Reading a minibinder interface through its side chains

The binder covered a surface built around one helical stretch of its target, a probable inosine/xanthosine triphosphatase. Glutamates and an arginine lay there beside a nonpolar patch of leucine and alanine, with loops and a strand at the margins.

The target sequence: MPIITVASQNPVKQRASLAAFQRVFPEQAFHARGIDVASGVAEQPMSQHETWQGAVNRAANARAAQPESDYWVGIEGGIEQTALGMSCFAWVQVLGRDARVGCGQTAVFFLPSEVAELVRAGLELGEADDKVFGRINSKQGNGAIGLLTDDAIDRQAYYVQAVIMALVPFKNPQLHWSSPTPAHWVE

The starting binder, a helical design of 63 residues: MTKLERFYAKSAGMSREEFLAYLREQAREHGIDVPPDATDSQMVDLVEALRAHLAELDEEDAQ

Modelled complex:
């Protein structure tokens, strides 16, 4: 049974990774486990590039820590202030044992001004959500996407999409992909 | 547009640095004192105070 090592102790990220692998490879049984590793970026990444780098680092650090696994998954959530408002997203990196790499991102959504203003003033996103929506400890259950859609898409389903995107190269072993890291992002 | 809606519309695309500068400008225009070395916590309080103030002015205009 292939082992998926997810670079997070967060059960939502572990369940989402397992669900994504099962949907892409329905004839296989997988075992998912979590491990706590450093992201190498801020706890709350504030750009597309920083968030992507966090996902890459988590996957690589998980592989370094548990090299006997079959797959390593890094999932990093982030936000970015843009001219259109404050965007919210997560990046996923999947590493395979044969050095195959897949990368994907969630759909982007925008935070309301009430939340984004508090974040730009220095508050963490979960705390800003708590202040605006009157919830306690929103970091534990529902992310911004779940709150804003009344669970039309919850955080697990949101991550599942991004992990599926990252699995595209693994579903197509006969095809070849370029580097998942654009050179101009690393410079 | 209400004053609050105008505030949201004008600030929505600003970077963090631009937004913090805009907050200080708006505080001065509305007579709210802000220390030159305000902490992040104080700037968060300013956002909430300014929003409440603009909403109050909008309610007065609607009467």
């Amino acid at each position: 049974m292939p082992i998926i090592t997810v670079a997070s102790q967060n059960p939502v990220k572990q369940r989402a990774s397992l669900a994504a692998f099962q949907r892409v490879f329905p004839e296989q049984a997988f075992h998912a486990r979590g491990i706590d590793v450093a992201s190498g970026v801020a706890e709350q990444p504030m750009s597309q590039h920083e968030t992507w780098q966090g996902a890459v680092n988590r996957a690589a650090n998980a592989r370094a820590a548990q090299p006997e696994s079959d797959y390593w998954v890094g999932i990093e959530g982030g936000i970015e202030q843009t001219a259109l408002g404050m965007s919210c997203f997560a990046w996923v990196q999947v590493l395979g044992r044969d050095a195959r790499v897949g990368c994907g991102q969630t759909a982007v959504f925008f935070l309301p001004s009430e939340v984004a203003e508090l974040v730009r003033a220095g508050l963490e996103l979960g705390e800003a959500d708590d202040k605006v929506f009157g919830r306690i400890n929103s970091k534990q259950g529902n992310g911004a996407i779940g709150l804003l859609t009344d669970d039309a898409i919850d955080r697990q389903a949101y991550y599942v999409q991004a992990v599926i995107m990252a699995l595209v190269p693994f579903k197509n072993p006969q095809l070849h992909w370029s580097s998942p890291t654009p050179a101009h992002w690393v410079e | 547009m209400t004053k609050l809606e105008r505030f949201y519309a004008k600030s929505a695309g600003m970077s963090r640095e631009e937004f913090l500068a805009y907050l200080r400008e708006q505080a001065r225009e509305h007579g709210i004192d802000v220390p030159p070395d305000a902490t992040d916590s104080q700037m968060v309080d300013l956002v909430e105070a300014l929003r409440a103030h603009l909403a109050e002015l909008d309610e007065e205009d609607a009467q």

Every structure and outcome here reflects a computer prediction of the interface, and none was measured at the bench.

At the start, the binder's first helix laid Phe7 and Tyr8 against target Glu117, while Phe19 from its second helix touched target Glu117 and Arg120. Its third helix brought Val44 and Val47 to the target's Leu118, Ala121 and Leu123. A script chose the swaps, building each mutant from the running best and comparing the two.

The first mutant combined Phe19→Tyr with Val47→Leu, and the modelled interaction got weaker. Binder Phe19 had rested against target Glu117 and Arg120, and binder Val47 against target Leu118. Both replacements were larger, so crowding was plausible, but the mutant could not be placed reliably and neither swap could be blamed alone.

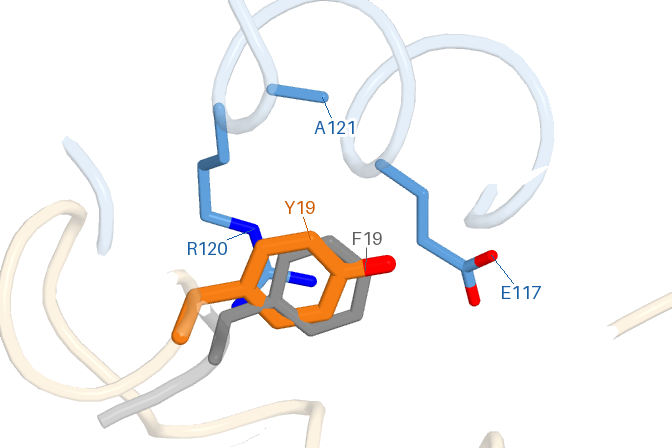
Phe19→Tyr near target Glu117, Arg120 and Ala121, with the old side chain gray, the new one orange and target residues blue. In every panel, a dashed line is a polar contact in that particular model; the text counts only contacts that most of the models share.

Glu48→Leu and Arg51→Trp, both in the third helix, made the modelled interaction far stronger. Binder Glu48 had formed a salt bridge with target Lys131, whereas Leu48 settled against target Leu118. Binder Arg51 had paired with target Glu117 and hydrogen-bonded to the backbone of Glu114; Trp51 covered both, reached Leu118 and hydrogen-bonded to Glu117. Binder Ser11 also gained a hydrogen bond to that glutamate. Exposed salt bridges compete with water, so trading them for nonpolar burial probably helped, though the credit belonged to the pair. This mutant became the running best.

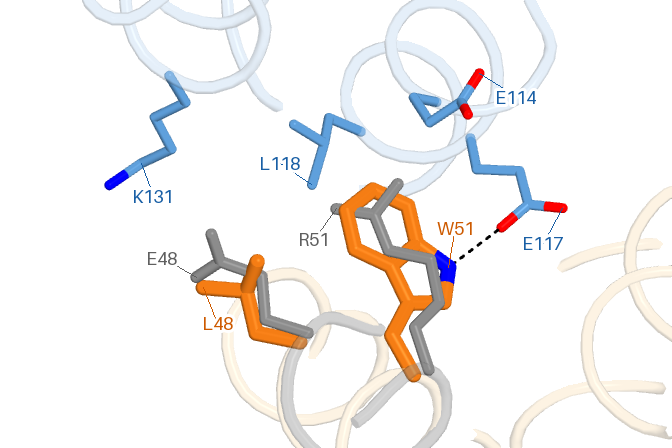
Arg51→Trp and Glu48→Leu with target Glu114, Glu117, Leu118 and Lys131.

With Asp40→Trp, also in the third helix, the modelled interaction became much weaker. The aspartate had touched target Gly122, and the tryptophan touched both Gly122 and Leu123. The added contact did not explain the loss, although a bulky ring may have suited this loop poorly.

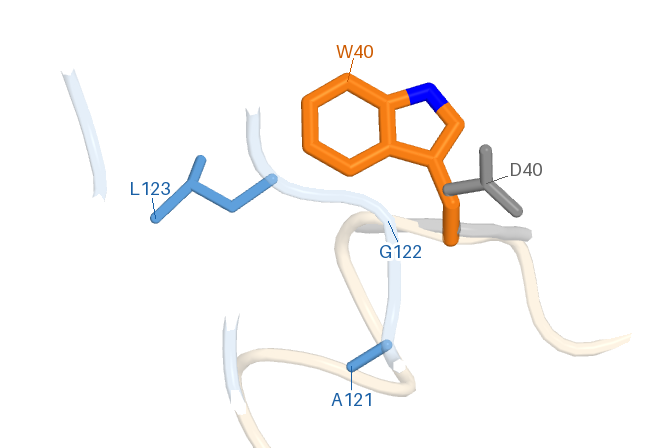
Asp40→Trp beside target Ala121, Gly122 and Leu123.

Phe7→Ala, in the first helix, greatly weakened the modelled interaction. The ring had lain against target Glu117, and without it no dependable arrangement of the complex emerged. A glutamate has a short hydrocarbon stem that a ring can cover, and alanine was probably too small for the job.

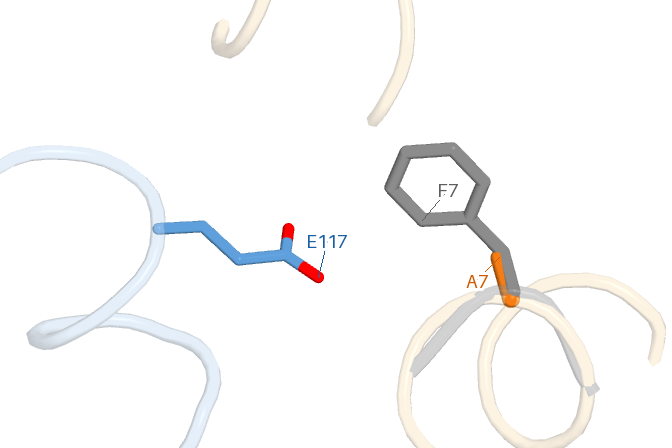
Phe7→Ala next to target Glu117.

Asp40→Thr left the modelled interaction about the same. Threonine met target Gly122 just as aspartate had, suggesting that a small polar side chain could serve here without a charge. The running best kept Asp40.

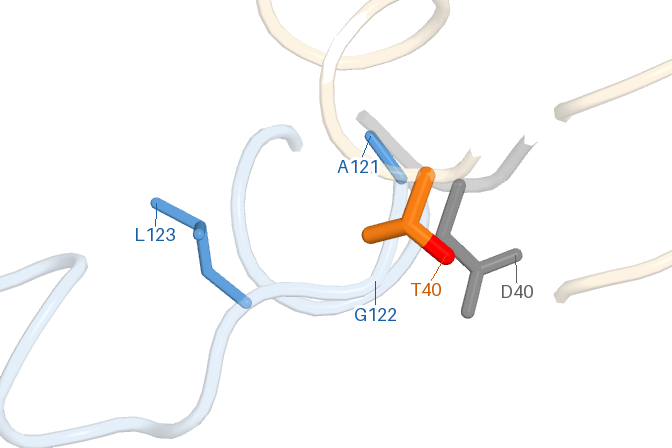
Asp40→Thr beside target Ala121, Gly122 and Leu123.

After Val34→Thr, the modelled interaction was essentially unchanged. Neither residue made lasting contact with the target from this binder loop, and the two are similar in shape, which probably explained the indifference. The swap was not carried forward.

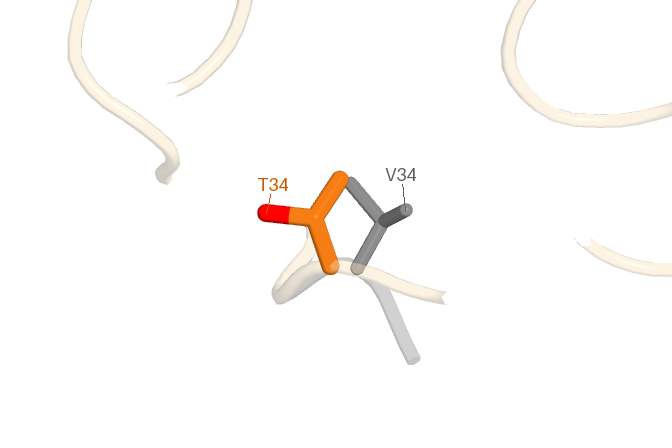
Val34→Thr, with no target residue near enough to be drawn.

Phe19→Leu produced a far weaker modelled interaction. Phenylalanine had reached from the second helix to target Glu117 and Arg120, while the leucine mutant's position on the target was uncertain. Leucine is also nonpolar, so the flat shape of the ring seemed to matter.

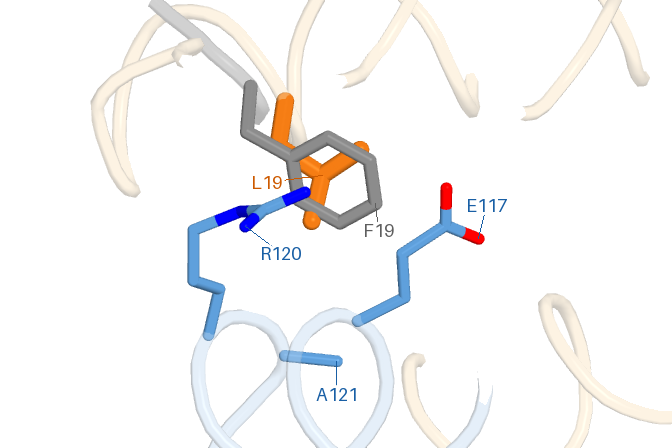
Phe19→Leu with target Glu117, Arg120 and Ala121.

Phe19→Tyr, now on its own, weakened the modelled interaction. Tyrosine preserved the packing against target Glu117 and Arg120 and added a hydrogen bond to Glu117. A hydroxyl must shed water to enter an interface, and the new bond may not have repaid that cost. Phe19 stayed.

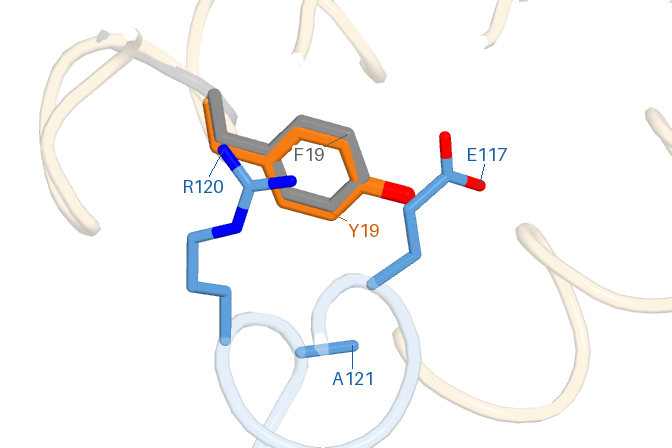
Phe19→Tyr with target Glu117, Arg120 and Ala121.

With Tyr8→His, in the first helix, the modelled interaction grew stronger. Tyrosine had leaned on target Ser113, Glu114 and Glu117. Histidine still lay against Ser113 and Glu114 but hydrogen-bonded to Glu117, while binder Trp51 stopped packing against that glutamate and kept its bond to it. The smaller ring probably placed a donor where the carboxylate could use it. His8 joined Leu48 and Trp51 in the running best.

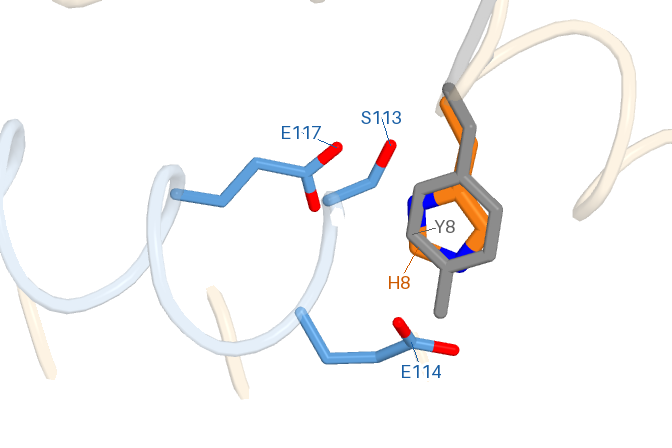
Tyr8→His beside target Ser113, Glu114 and Glu117.

Val44→Tyr, in the third helix, gave a weaker modelled interaction. Valine had sat against target Ala121 and Leu123. Tyrosine kept Leu123, left Ala121 and reached Leu118 and Lys131, while binder Leu48 lost its contact with target Leu118. The larger side chain apparently gained ground at its neighbour's expense.

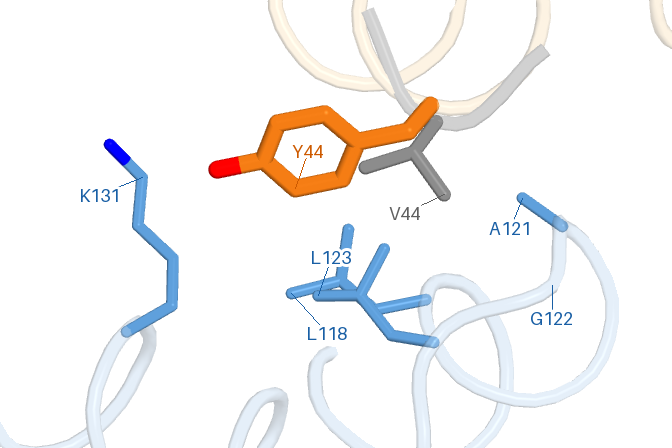
Val44→Tyr among target Leu118, Ala121, Gly122, Leu123 and Lys131.

Val47→Trp made the modelled interaction much weaker. Valine had fitted against target Leu118, whereas the tryptophan mutant had no trustworthy placement. This stretch of the third helix probably lay too close to the target to accommodate an indole ring.

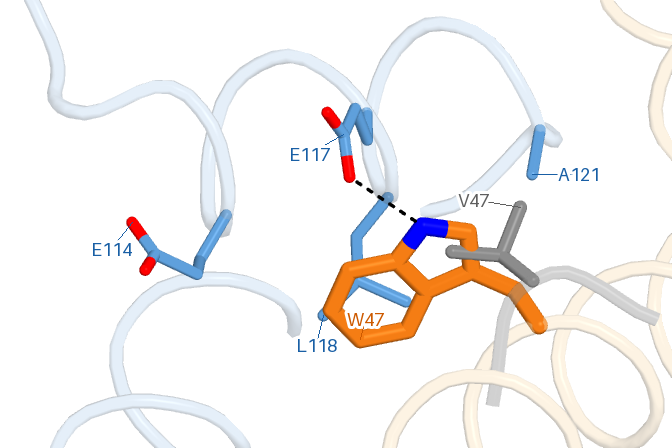
Val47→Trp with target Glu114, Glu117, Leu118 and Ala121.

Ser11→Phe, in the first helix, sharply weakened the modelled interaction. Serine had hydrogen-bonded to target Glu117 and, through its backbone, to target Arg120. The mutant's contacts could not be read with confidence, but phenylalanine lacks the hydroxyl and adds considerable bulk, and either could have hurt.

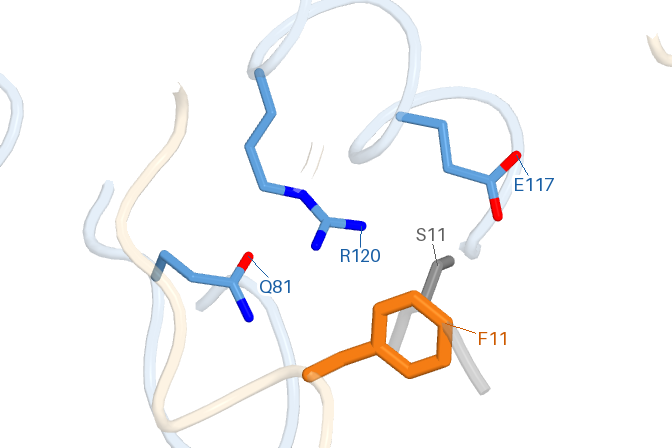
Ser11→Phe laid onto the earlier design's pose, with target Gln81, Glu117 and Arg120.

When Phe19→Leu was paired with Leu20→Arg in the second helix, the modelled interaction got far weaker. Leu19 still touched target Glu117 and Arg120. Binder Leu20 had only grazed target Arg120 and Ala121, and its replacement hydrogen-bonded to the Ala121 backbone. Meanwhile, binder Met14 lost its backbone bond to target Gln81. The result matched that of Leu19 alone, so the arginine offered no evident rescue.

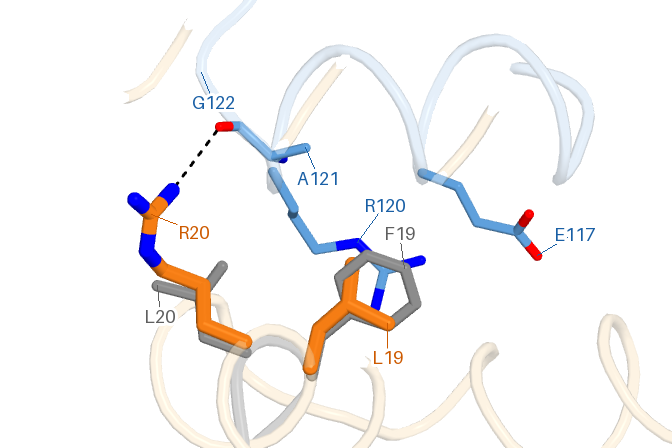
Phe19→Leu and Leu20→Arg with target Glu117, Arg120, Ala121 and Gly122.

His8→Asn together with Trp51→Asn left a much weaker modelled interaction. Asn8 touched only target Ser113, giving up Glu114 and the bond to Glu117. Asn51 kept its bond to target Glu117 but no longer covered Glu114 or Leu118. Binder Ser11 also lost its bond to target Glu117, and binder Arg16 its packing against target Arg120. Small amides seemed poor substitutes for rings that both packed and bonded, though the two effects could not be separated.

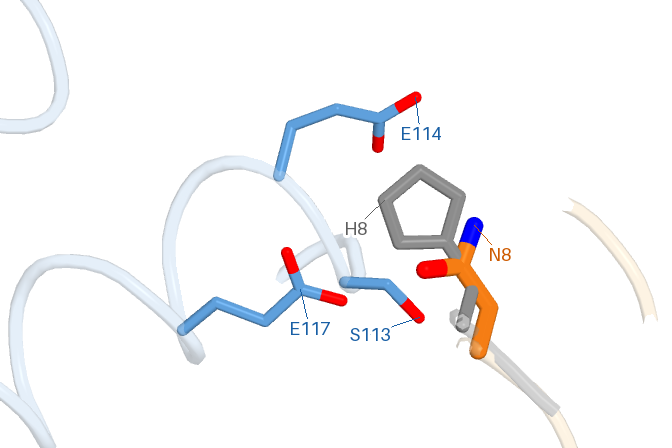
His8→Asn beside target Ser113, Glu114 and Glu117.

In the mutant carrying His8→Tyr and Leu20→His, the modelled interaction weakened greatly. Tyr8 went back to packing against target Glu117 without a hydrogen bond. His20, unlike the barely engaged leucine, pressed on target Ala121 and bonded to the backbones of Arg120 and Ala121. Binder Val44 and Trp51 gained packing against target Gly122 and Glu117, respectively, but binder Met14 lost its bond to target Gln81, and binder Arg16 its packing against target Arg120. Undoing His8 probably contributed, and His20 may have shifted the nearby binder loop.

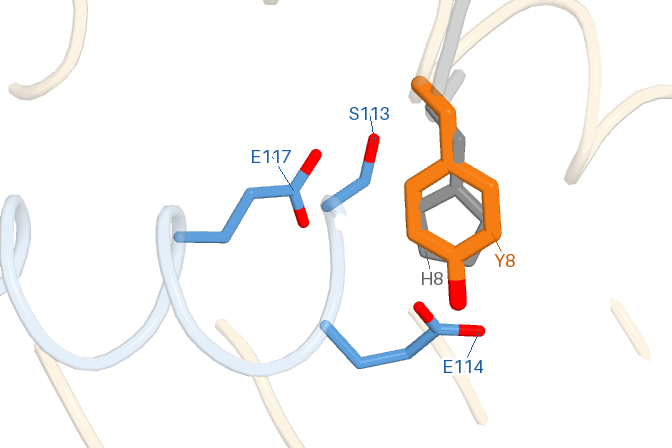
His8→Tyr beside target Ser113, Glu114 and Glu117.

Val47→Tyr led to a far weaker modelled interaction. Tyrosine retained valine's contact with target Leu118 and both touched and hydrogen-bonded to Glu117. Binder Phe19 and Leu20 gained packing against target Ala121, as did binder Val44 against target Gly122. However, binder Trp51 lost its bond to target Glu117 and its contact with Leu118, and binder Met14 lost its bond to target Gln81. The tyrosine appeared to compete with Trp51 for the same surface.

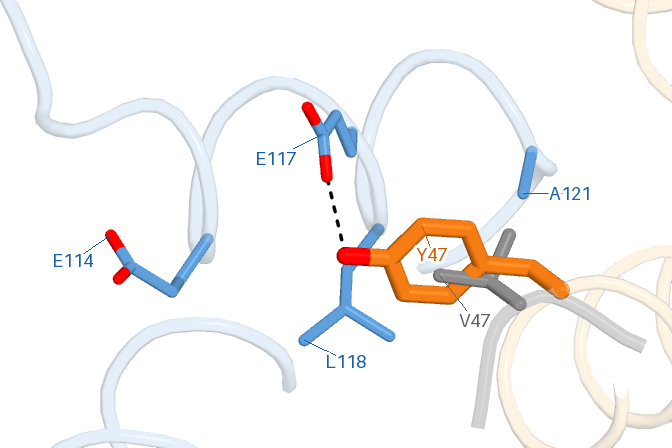
Val47→Tyr with target Glu114, Glu117, Leu118 and Ala121.

The best design overall carried Tyr8→His, Glu48→Leu and Arg51→Trp. Its interface was predicted with confidence, and its modelled interaction was far stronger than that of the starting binder.

Its sequence: MTKLERFHAKSAGMSREEFLAYLREQAREHGIDVPPDATDSQMVDLVLALWAHLAELDEEDAQ

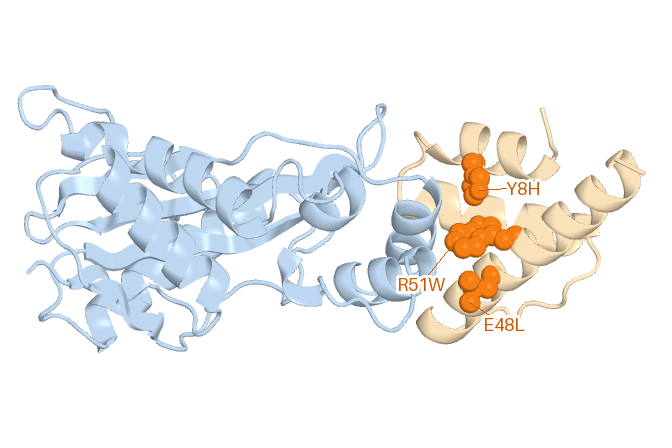
The whole final complex, with the target pale blue, the binder pale orange and the side chains that differ from the start as orange spheres.

The predictions favored a binder that surrounded target Glu117 and covered the neighbouring Leu118. Around the glutamate, they favored hydrogen-bond donors at binder His8, Ser11 and Trp51, with phenyl rings at positions 7 and 19. Over the target's nonpolar patch, they favored compact valines at binder positions 44 and 47, alongside the pair Leu48 and Trp51. The backbone of binder Ser11, Ala12 and Met14 tied the interface to target Gln81 and Arg120, while a small polar residue sufficed at binder position 40.

The predictions disfavored large aromatic side chains at binder positions 11, 40, 44 and 47, loss of the ring at 7 or 19, a hydroxyl on the ring at 19, and asparagines at 8 and 51 together. Several mutants gained contacts yet had weaker modelled interactions, so a new contact had to be weighed against those it displaced.